# A nanobody against the site-specific recombinase IntI4

A histidine on a loop between two helices marks this site on IntI4, a site-specific recombinase from Gammaproteobacteria. All three CDR loops of the starting nanobody touch it. Every structure and outcome here is computed, so each is a plausible estimate rather than a measurement.

Target sequence: MNKSPFLQHIIETMREKRYAKRTIEAYIYWIKFYINFHNKQHPAQLNDSDVETFLNFLVIKGKVAAQTQAGALNALSFLYKVIIEKPITLKLNFVRSQRQQKLPNAYLDIHCNKTIKLILNQCIMEKA

Starting nanobody: QVQLVESGGGLVQVGGSLRLSCVVSGSIFGLASIGWYRQAPGKRREMVADISFFDDIDYAGSVKGRFTISRDNAKKTSYLQMNNVKPEDTGVYYCRLDFRGDYWGQGTQVTVSS

Computed backbone of the complex, before any changes:
């Protein structure tokens, strides 16, 4: 799944816009997660409420820090503004994390990945 | 200004093979789901094969094992390889792109003769 033309297009677009490699990797991570969270539905078919649902999931189930939730929102804002050309509105209504990240980003990425992956797997099983 | 042009249709004998092509003009090819649909006379247009924007492939039950969908992103082209064709495969075949709405080609006729 990592060689999707869709994801490759996003990577190439971000390189042309001079995004840092770590930022590209982070955005691709969140965009892939968002797509899989919505059962691989095309992001162009989704709207603001679907973004809100995902951001709420990250806090309520994923227990992510505010910094992490903000990163996800940044990635999705880029996706919809630059790639889909259907910008999300600035008045999204979602639960904002009040958790503060106390560990380095590399350590947080490891813990967030494991927790989020487990929760995603449970969501998939519940739909079956 | 997205345009889809199908080609490769024609007359083919039962059990034979045919390869359809859909060339897409425009930058959205890599961002879209792309599919093939067909319409027999007097019937509704039906899905034949689809390759999602995320590379999941789906086939109608009636063509599984006989037809293969693929795409070449460098050429902005989708292919439908039709093998072991049957009389019920006769119809007009349409290419579809799905990205912020539907884009359709004008269709290419496939006729299976016995």
């Amino acid at each position: 799944m990592n060689k999707s033309p869709f994801l490759q297009h996003i990577i190439e677009t971000m390189r042309e816009k001079r995004y840092a490699k770590r930022t590209i990797e982070a955005y691709i991570y969140w965009i892939k997660f968002y797509i899989n969270f919505h059962n691989k539905q095309h992001p162009a078919q989704l709207n603001d409420s679907d973004v809100e649902t995902f951001l709420n999931f990250l806090v309520i189930k994923g227990k992510v820090a505010a910094q992490t939730q903000a990163g996800a929102l940044n990635a999705l804002s880029f996706l919809y503004k630059v790639i889909i050309e259907k910008p999300i509105t600035l008045k999204l209504n979602f639960v904002r994390s009040q958790r503060q990240q106390k560990l380095p980003n590399a350590y947080l990425d490891i813990h967030c990945n494991k927790t989020i992956k487990l929760i995603l797997n449970q969501c998939i099983m519940e739909k079956a | 200004q997205v345009q889809l042009v199908e080609s490769g249709g024609g007359l083919v004998q039962v059990g034979g093979s045919l390869r359809l092509s859909c060339v897409v003009s425009g930058s959205i090819f890599g961002l879209a789901s792309i599919g093939w649909y067909r319409q027999a006379p007097g019937k509704r247009r039906e899905m034949v094969a689809d390759i999602s924007f995320f590379d999941d492939i789906d086939y109608a039950g009636s063509v599984k094992g006989r037809f293969t969908i693929s795409r070449d992103n460098a050429k902005k082209t989708s292919y439908l390889q039709m093998n072991n064709v049957k009389p019920e495969d006769t119809g007009v075949y349409y290419c579809r792109l799905d990205f912020r709405g539907d884009y359709w080609g004008q269709g290419t006729q496939v006729t299976v003769s016995s």

Residues are numbered sequentially along each chain, not by an antibody scheme. The histidine is the target's His42. Each candidate is compared with the parent sequence, meaning the best design up to that point.

## 1. Candidate F54Y

Q: What does F54Y, which adds a hydroxyl to a CDR2 ring, do to the interaction?

A: Predicted binding is essentially unchanged. Like Phe54, the tyrosine rests against the target's Leu7, Ile35 and Lys40. It gains a hydrogen bond to Asn36 but loses contact with Ser4, and the two changes may cancel. The parent sequence stays.

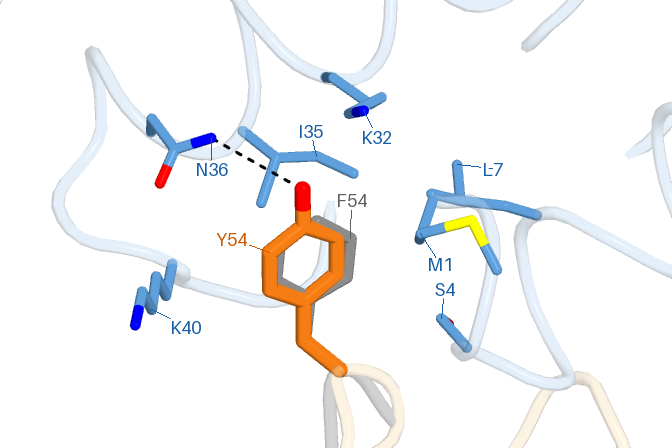
F54Y beside the target's Leu7, Ile35, Asn36 and Lys40, with the old side chain gray, the new one orange and target residues blue. The close-ups each come from a single predicted structure, whose polar contacts are dashed; a bond that most other predictions lack is treated as absent in the text.

## 2. Candidate L31Q

Q: How does the nanobody respond to L31Q in CDR1?

A: The modelled interaction gets much weaker, and the swap is dropped. Leu31 lies against the target's Phe6, His9 and Ile83, with a backbone hydrogen bond to His42. The glutamine variant has no reliable placement, plausibly because a polar amide suits this largely hydrophobic patch poorly.

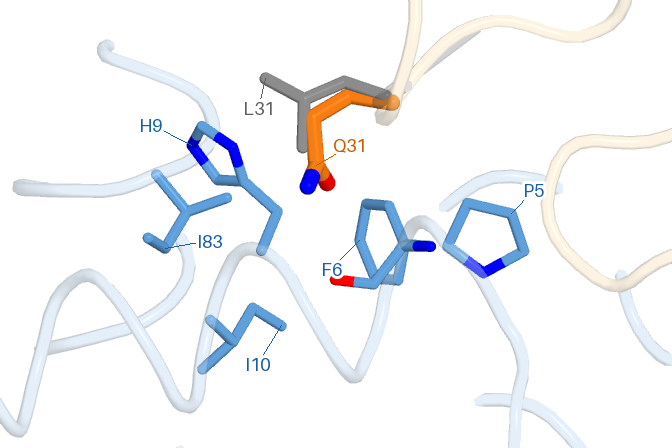
L31Q overlaid on the parent's pose, near the target's Phe6, His9 and Ile83.

## 3. Candidate S33A

Q: What follows when S33A removes a hydroxyl from CDR1?

A: Predicted binding is reduced, so Ser33 stays. The serine only grazes the target's His42, and alanine makes no consistent contact. A small polar group may be useful beside the histidine, though so faint a contact explains little.

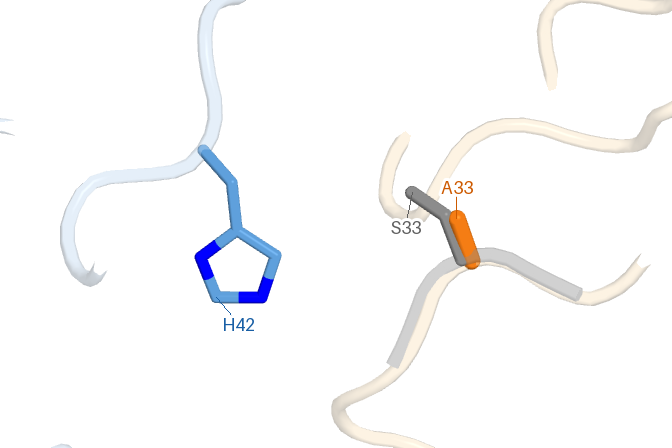
S33A beside the target's His42.

## 4. Candidate S33R

Q: What happens with S33R at the same position?

A: Predicted binding is sharply reduced, and the candidate is set aside. Where serine brushes the target's His42, arginine leaves the complex without a dependable pose. Its length or positive charge may be hard to accommodate there.

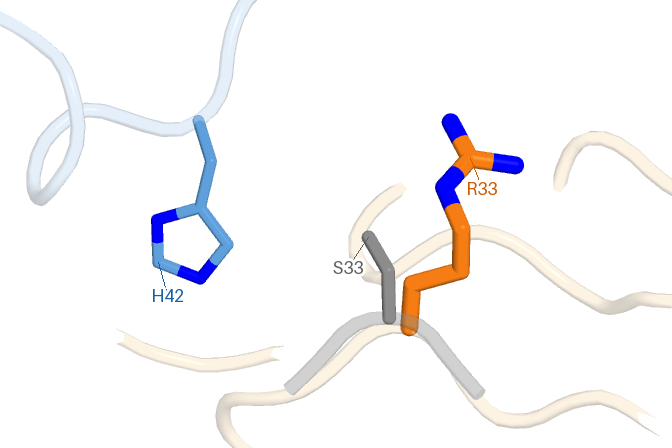
S33R beside the target's His42.

## 5. Candidate G30S

Q: What is the effect of G30S, which gives a CDR1 glycine a side chain?

A: The modelled interaction gets stronger, and this candidate becomes the parent sequence. Gly30 only skims the target's Pro5 and Phe6, whereas Ser30 settles against Pro5. The small side chain probably fills space at the start of that helix, and may also make the binder's loop less flexible.

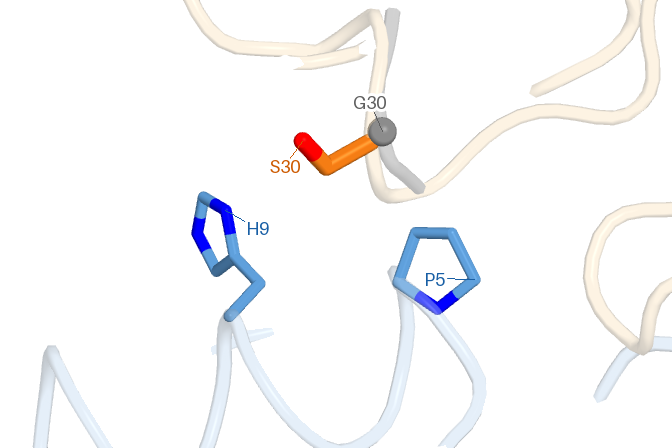
G30S with the target's Pro5 and His9.

## 6. Candidate S33D with D98G

Q: How do S33D in CDR1 and D98G in CDR3 fare together?

A: Predicted binding is improved, and both swaps carry forward. Each position still only grazes the target's His42, and position 98 no longer brushes Gln45. Elsewhere, the binder's Phe99 gains a backbone hydrogen bond to Gln45, while Phe54 loses contact with the target's Ser4 and Arg100 stops packing against its Ile84.

In effect, an aspartate moves from one side chain near His42 to another, and glycine may let CDR3 adjust. Neither swap can be credited alone.

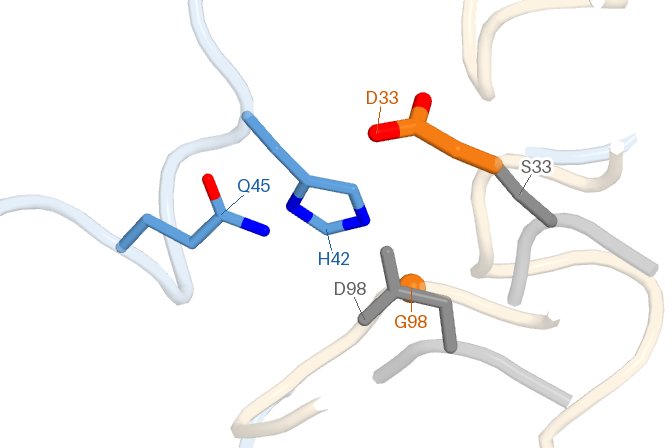
S33D and D98G with the target's His42 and Gln45.

## 7. Candidate L31Q

Q: What does L31Q do in the current parent sequence?

A: Predicted binding is greatly reduced, so Leu31 remains. This time there is a pose to inspect. Gln31 keeps the contacts with the target's Phe6, His9 and His42 and adds a hydrogen bond to His9, but it no longer reaches Ile83. The binder's Ser30 loses its Pro5 contact and a hydrogen bond that it makes to His9 in the parent.

Although Phe53 gains a backbone hydrogen bond to the target's Ser4, the new polar contacts apparently cannot make up for these losses.

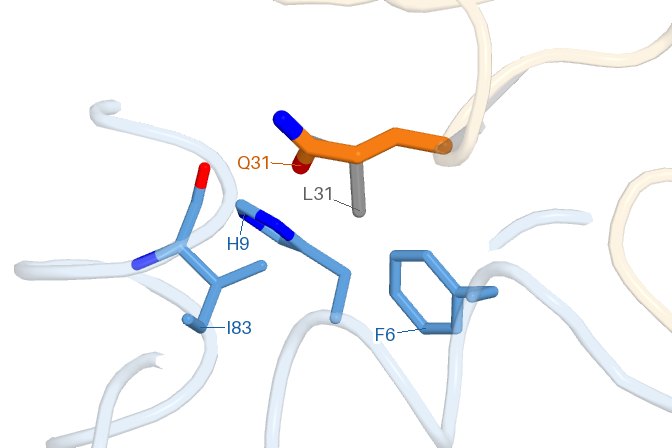
L31Q with the target's Phe6, His9 and Ile83.

## 8. Candidate F53N with G98D

Q: What comes of pairing F53N in CDR2 with G98D, which restores the CDR3 aspartate?

A: The modelled interaction gets far weaker, and neither swap is kept. Phe53 lies among the target's Phe6, Ile35 and the stretch from Lys40 to Pro43, while Gly98 just touches His42. The variant cannot be placed with confidence. Losing the ring is a likely cause, but having aspartates at both 33 and 98 could also contribute.

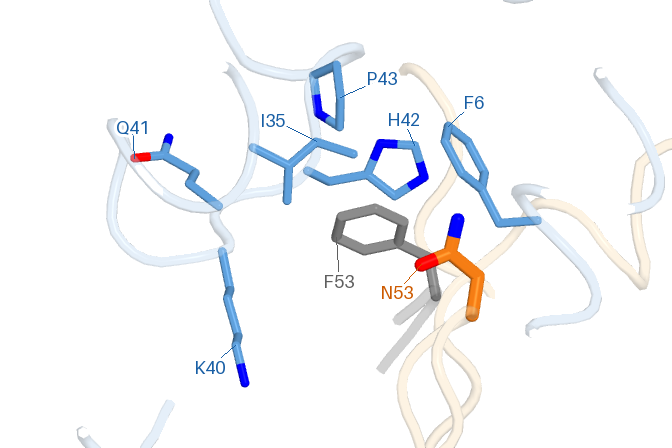
F53N overlaid on the parent's pose, among the target's Phe6, Ile35, His42 and Pro43.

## 9. Candidate F99L

Q: How does F99L, from aromatic to aliphatic in CDR3, affect the complex?

A: Predicted binding is reduced, and the parent keeps Phe99. The ring spans the target's His42, Ala44 and Ile84. Leucine retains Ala44 and the backbone hydrogen bond to Gln45 but loses the other two. This suggests that the position needs the reach of a flat ring as well as hydrophobicity.

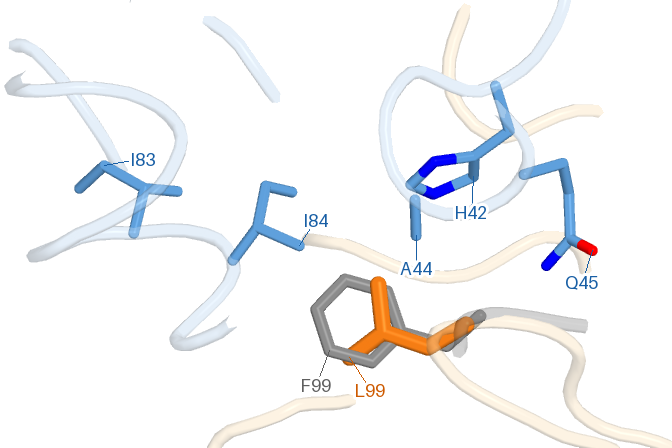
F99L with the target's His42, Ala44, Gln45 and Ile84.

## 10. Candidate S30E with L31I

Q: What results from the neighbouring CDR1 swaps S30E and L31I?

A: The modelled interaction gets weaker, so both are discarded. In the parent, Ser30 sits against the target's Pro5 and hydrogen-bonds to His9, and its backbone bonds to that of Phe6. Glu30 merely skims Pro5 and Phe6. Ile31 keeps leucine's contacts with Phe6, His9 and His42 but misses Ile83, perhaps because it branches closer to the backbone. Either loss could account for the result.

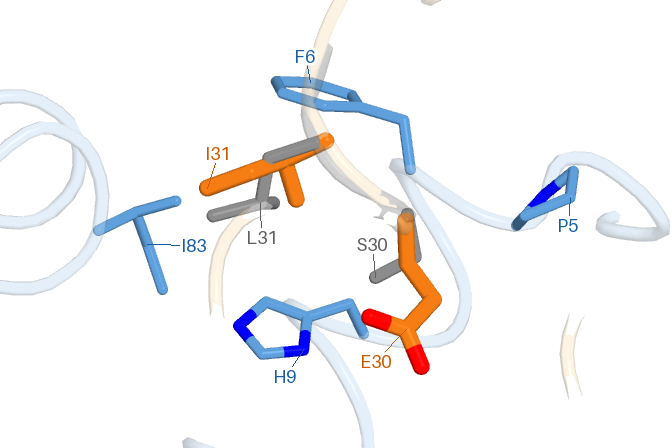
S30E and L31I with the target's Pro5, Phe6, His9 and Ile83.

## 11. Candidate F53W with R100L

Q: How does the design fare with F53W in CDR2 and R100L in CDR3?

A: Predicted binding is heavily reduced, and the parent sequence stands. No trustworthy pose emerges. Tryptophan may be too large for the space Phe53 occupies between the target's Phe6, Ile35 and the His42 loop. Leucine also cannot reproduce the side-chain hydrogen bond from Arg100 to the backbone of the target's Ile84. The two effects cannot be separated.

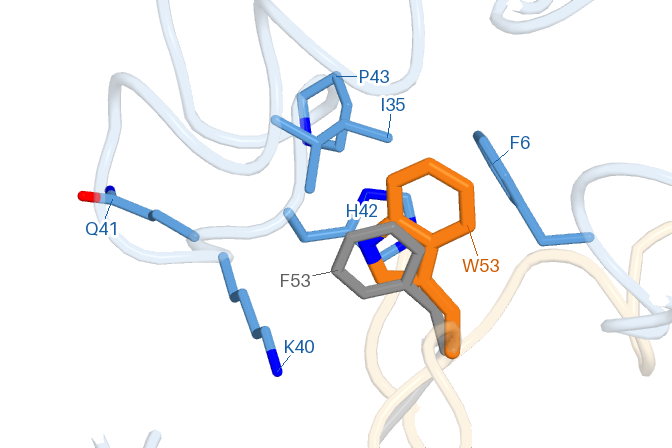
F53W overlaid on the parent's pose, among the target's Phe6, Ile35, His42 and Pro43.

## 12. Candidate F54Y with G101D

Q: What does F54Y do when accompanied by G101D in CDR3?

A: Predicted binding is improved, making this the new parent sequence. Tyr54 preserves the contacts with the target's Leu7, Ile35 and Lys40 and adds a hydrogen bond to Asn36. Position 101 has no lasting target contact as either glycine or aspartate, but the neighbouring Arg100 packs against the target's Ile84 again.

Asp101 may therefore act by shaping CDR3. F54Y alone made no clear difference in an earlier background, however, so the gain can only be assigned to the pair.

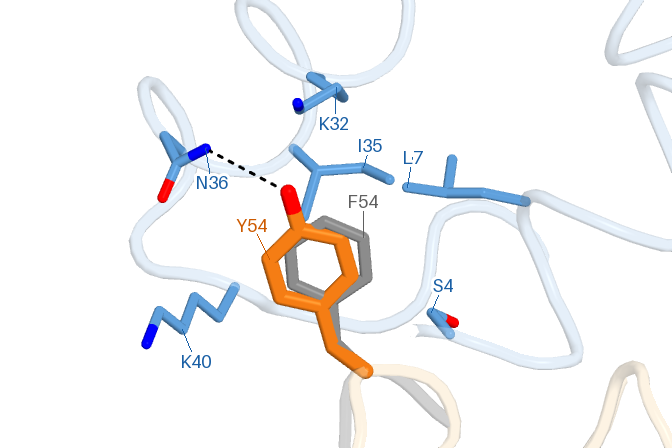
F54Y with the target's Leu7, Ile35, Asn36 and Lys40.

## 13. Candidate F53G

Q: What happens when F53G removes this CDR2 side chain?

A: The modelled interaction gets much weaker, and Phe53 is retained. Glycine has no side chain to set against the target's Phe6, Ile35 and residues 40 to 43, and the pose becomes uncertain. This single swap isolates the position and supports the view that the ring anchors the interface.

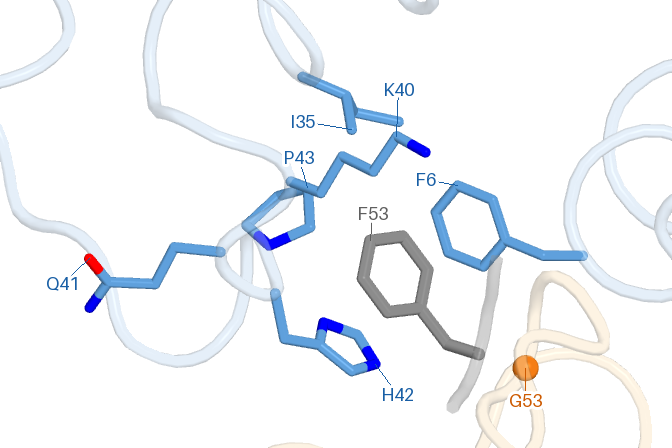
F53G overlaid on the parent's pose, among the target's Phe6, Ile35, His42 and Pro43.

## 14. Candidate L31Q with F99D

Q: What is the combined effect of L31Q in CDR1 and F99D in CDR3?

A: Predicted binding is reduced by a wide margin, and both swaps are rejected. Polar groups replace the leucine on the target's Phe6, His9 and Ile83 and the ring on its His42, Ala44 and Ile84. No reliable pose remains. L31Q is already very costly alone, so aspartate's share is unclear.

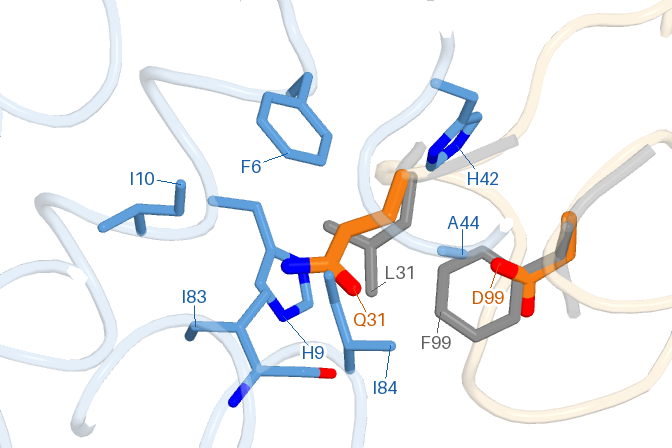
L31Q and F99D overlaid on the parent's pose, near the target's Phe6, His42, Ile83 and Ile84.

## 15. Candidate S30A with F99E

Q: How do S30A in CDR1 and F99E in CDR3 change the interaction?

A: It gets far weaker in the model, and the parent is kept. Ala30 still meets the target's Pro5 but loses the hydrogen bonds to Phe6 and His9. Glu99 makes a backbone hydrogen bond to Gln45 but none of the ring's contacts with His42, Ala44 and Ile84. The binder's Arg100 also stops packing against Ile84. A charge on this mostly nonpolar surface is probably costly, though both swaps remove contacts.

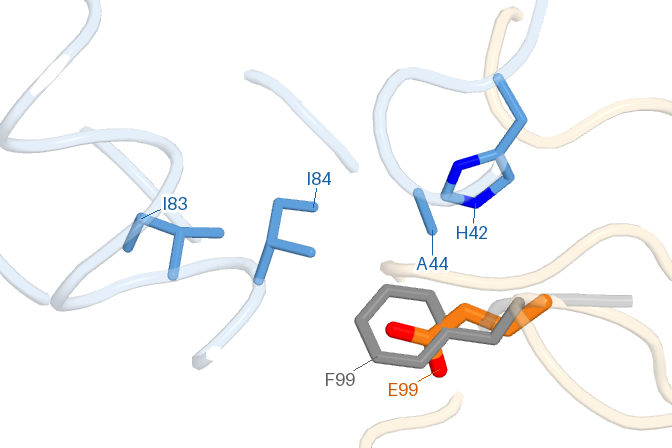
F99E with the target's His42, Ala44, Ile83 and Ile84.

## 16. Candidate L31Q with F53L

Q: What follows from L31Q in CDR1 together with F53L in CDR2?

A: Predicted binding is severely reduced, so neither swap is adopted. Leu31 and Phe53 both contact the target's Phe6 and His42, and with both replaced the complex has no convincing pose. Since L31Q could explain this by itself, the candidate says little about leucine at 53.

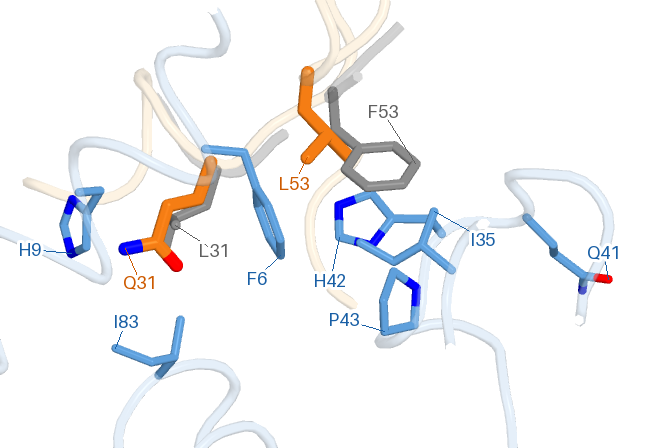
L31Q and F53L overlaid on the parent's pose, near the target's Phe6, Ile35, His42 and Ile83.

## The resulting design

The best design is candidate 12, which carries G30S, S33D, F54Y, D98G and G101D. Its predicted binding is greatly improved over the start, and its interface is modelled with confidence.

Final nanobody: QVQLVESGGGLVQVGGSLRLSCVVSGSIFSLADIGWYRQAPGKRREMVADISFYDDIDYAGSVKGRFTISRDNAKKTSYLQMNNVKPEDTGVYYCRLGFRDDYWGQGTQVTVSS

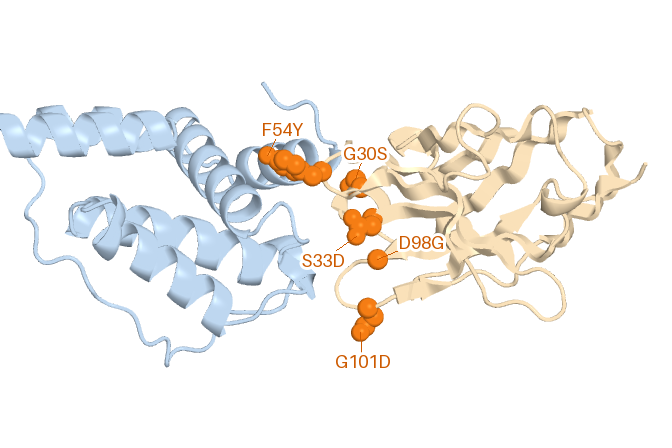
The whole final complex, with the target pale blue, the binder pale orange and side chains that differ from the start as orange spheres.

## What this target wants

The predictions favor three hydrophobic binder residues around the target's His42. Leu31 reaches Phe6, His9 and Ile83, Phe53 lies between Phe6, Ile35 and the histidine's loop, and Phe99 bridges to Ala44 and Ile84.

Around this core, they favor a small serine at 30, against the target's Pro5 and bonded to His9, and an aromatic ring at 54, where tyrosine can bond to Asn36. The binder's Asp56 forms a salt bridge with the target's Lys40, Arg100 bonds to the backbone of its Ile84, and framework residues Arg71 and Asn73 meet Pro5, although none of these is tested alone. Asp33 with Gly98, and Tyr54 with Asp101, are supported as pairs.

The models argue against glutamine at 31, removing the ring at 53, leucine at 99, and alanine or arginine at 33. Acidic residues at 99 and tryptophan at 53 also look unpromising, but appear only alongside other swaps. Above all, the predictions favor adding hydrogen bonds where the hydrophobic packing stays intact.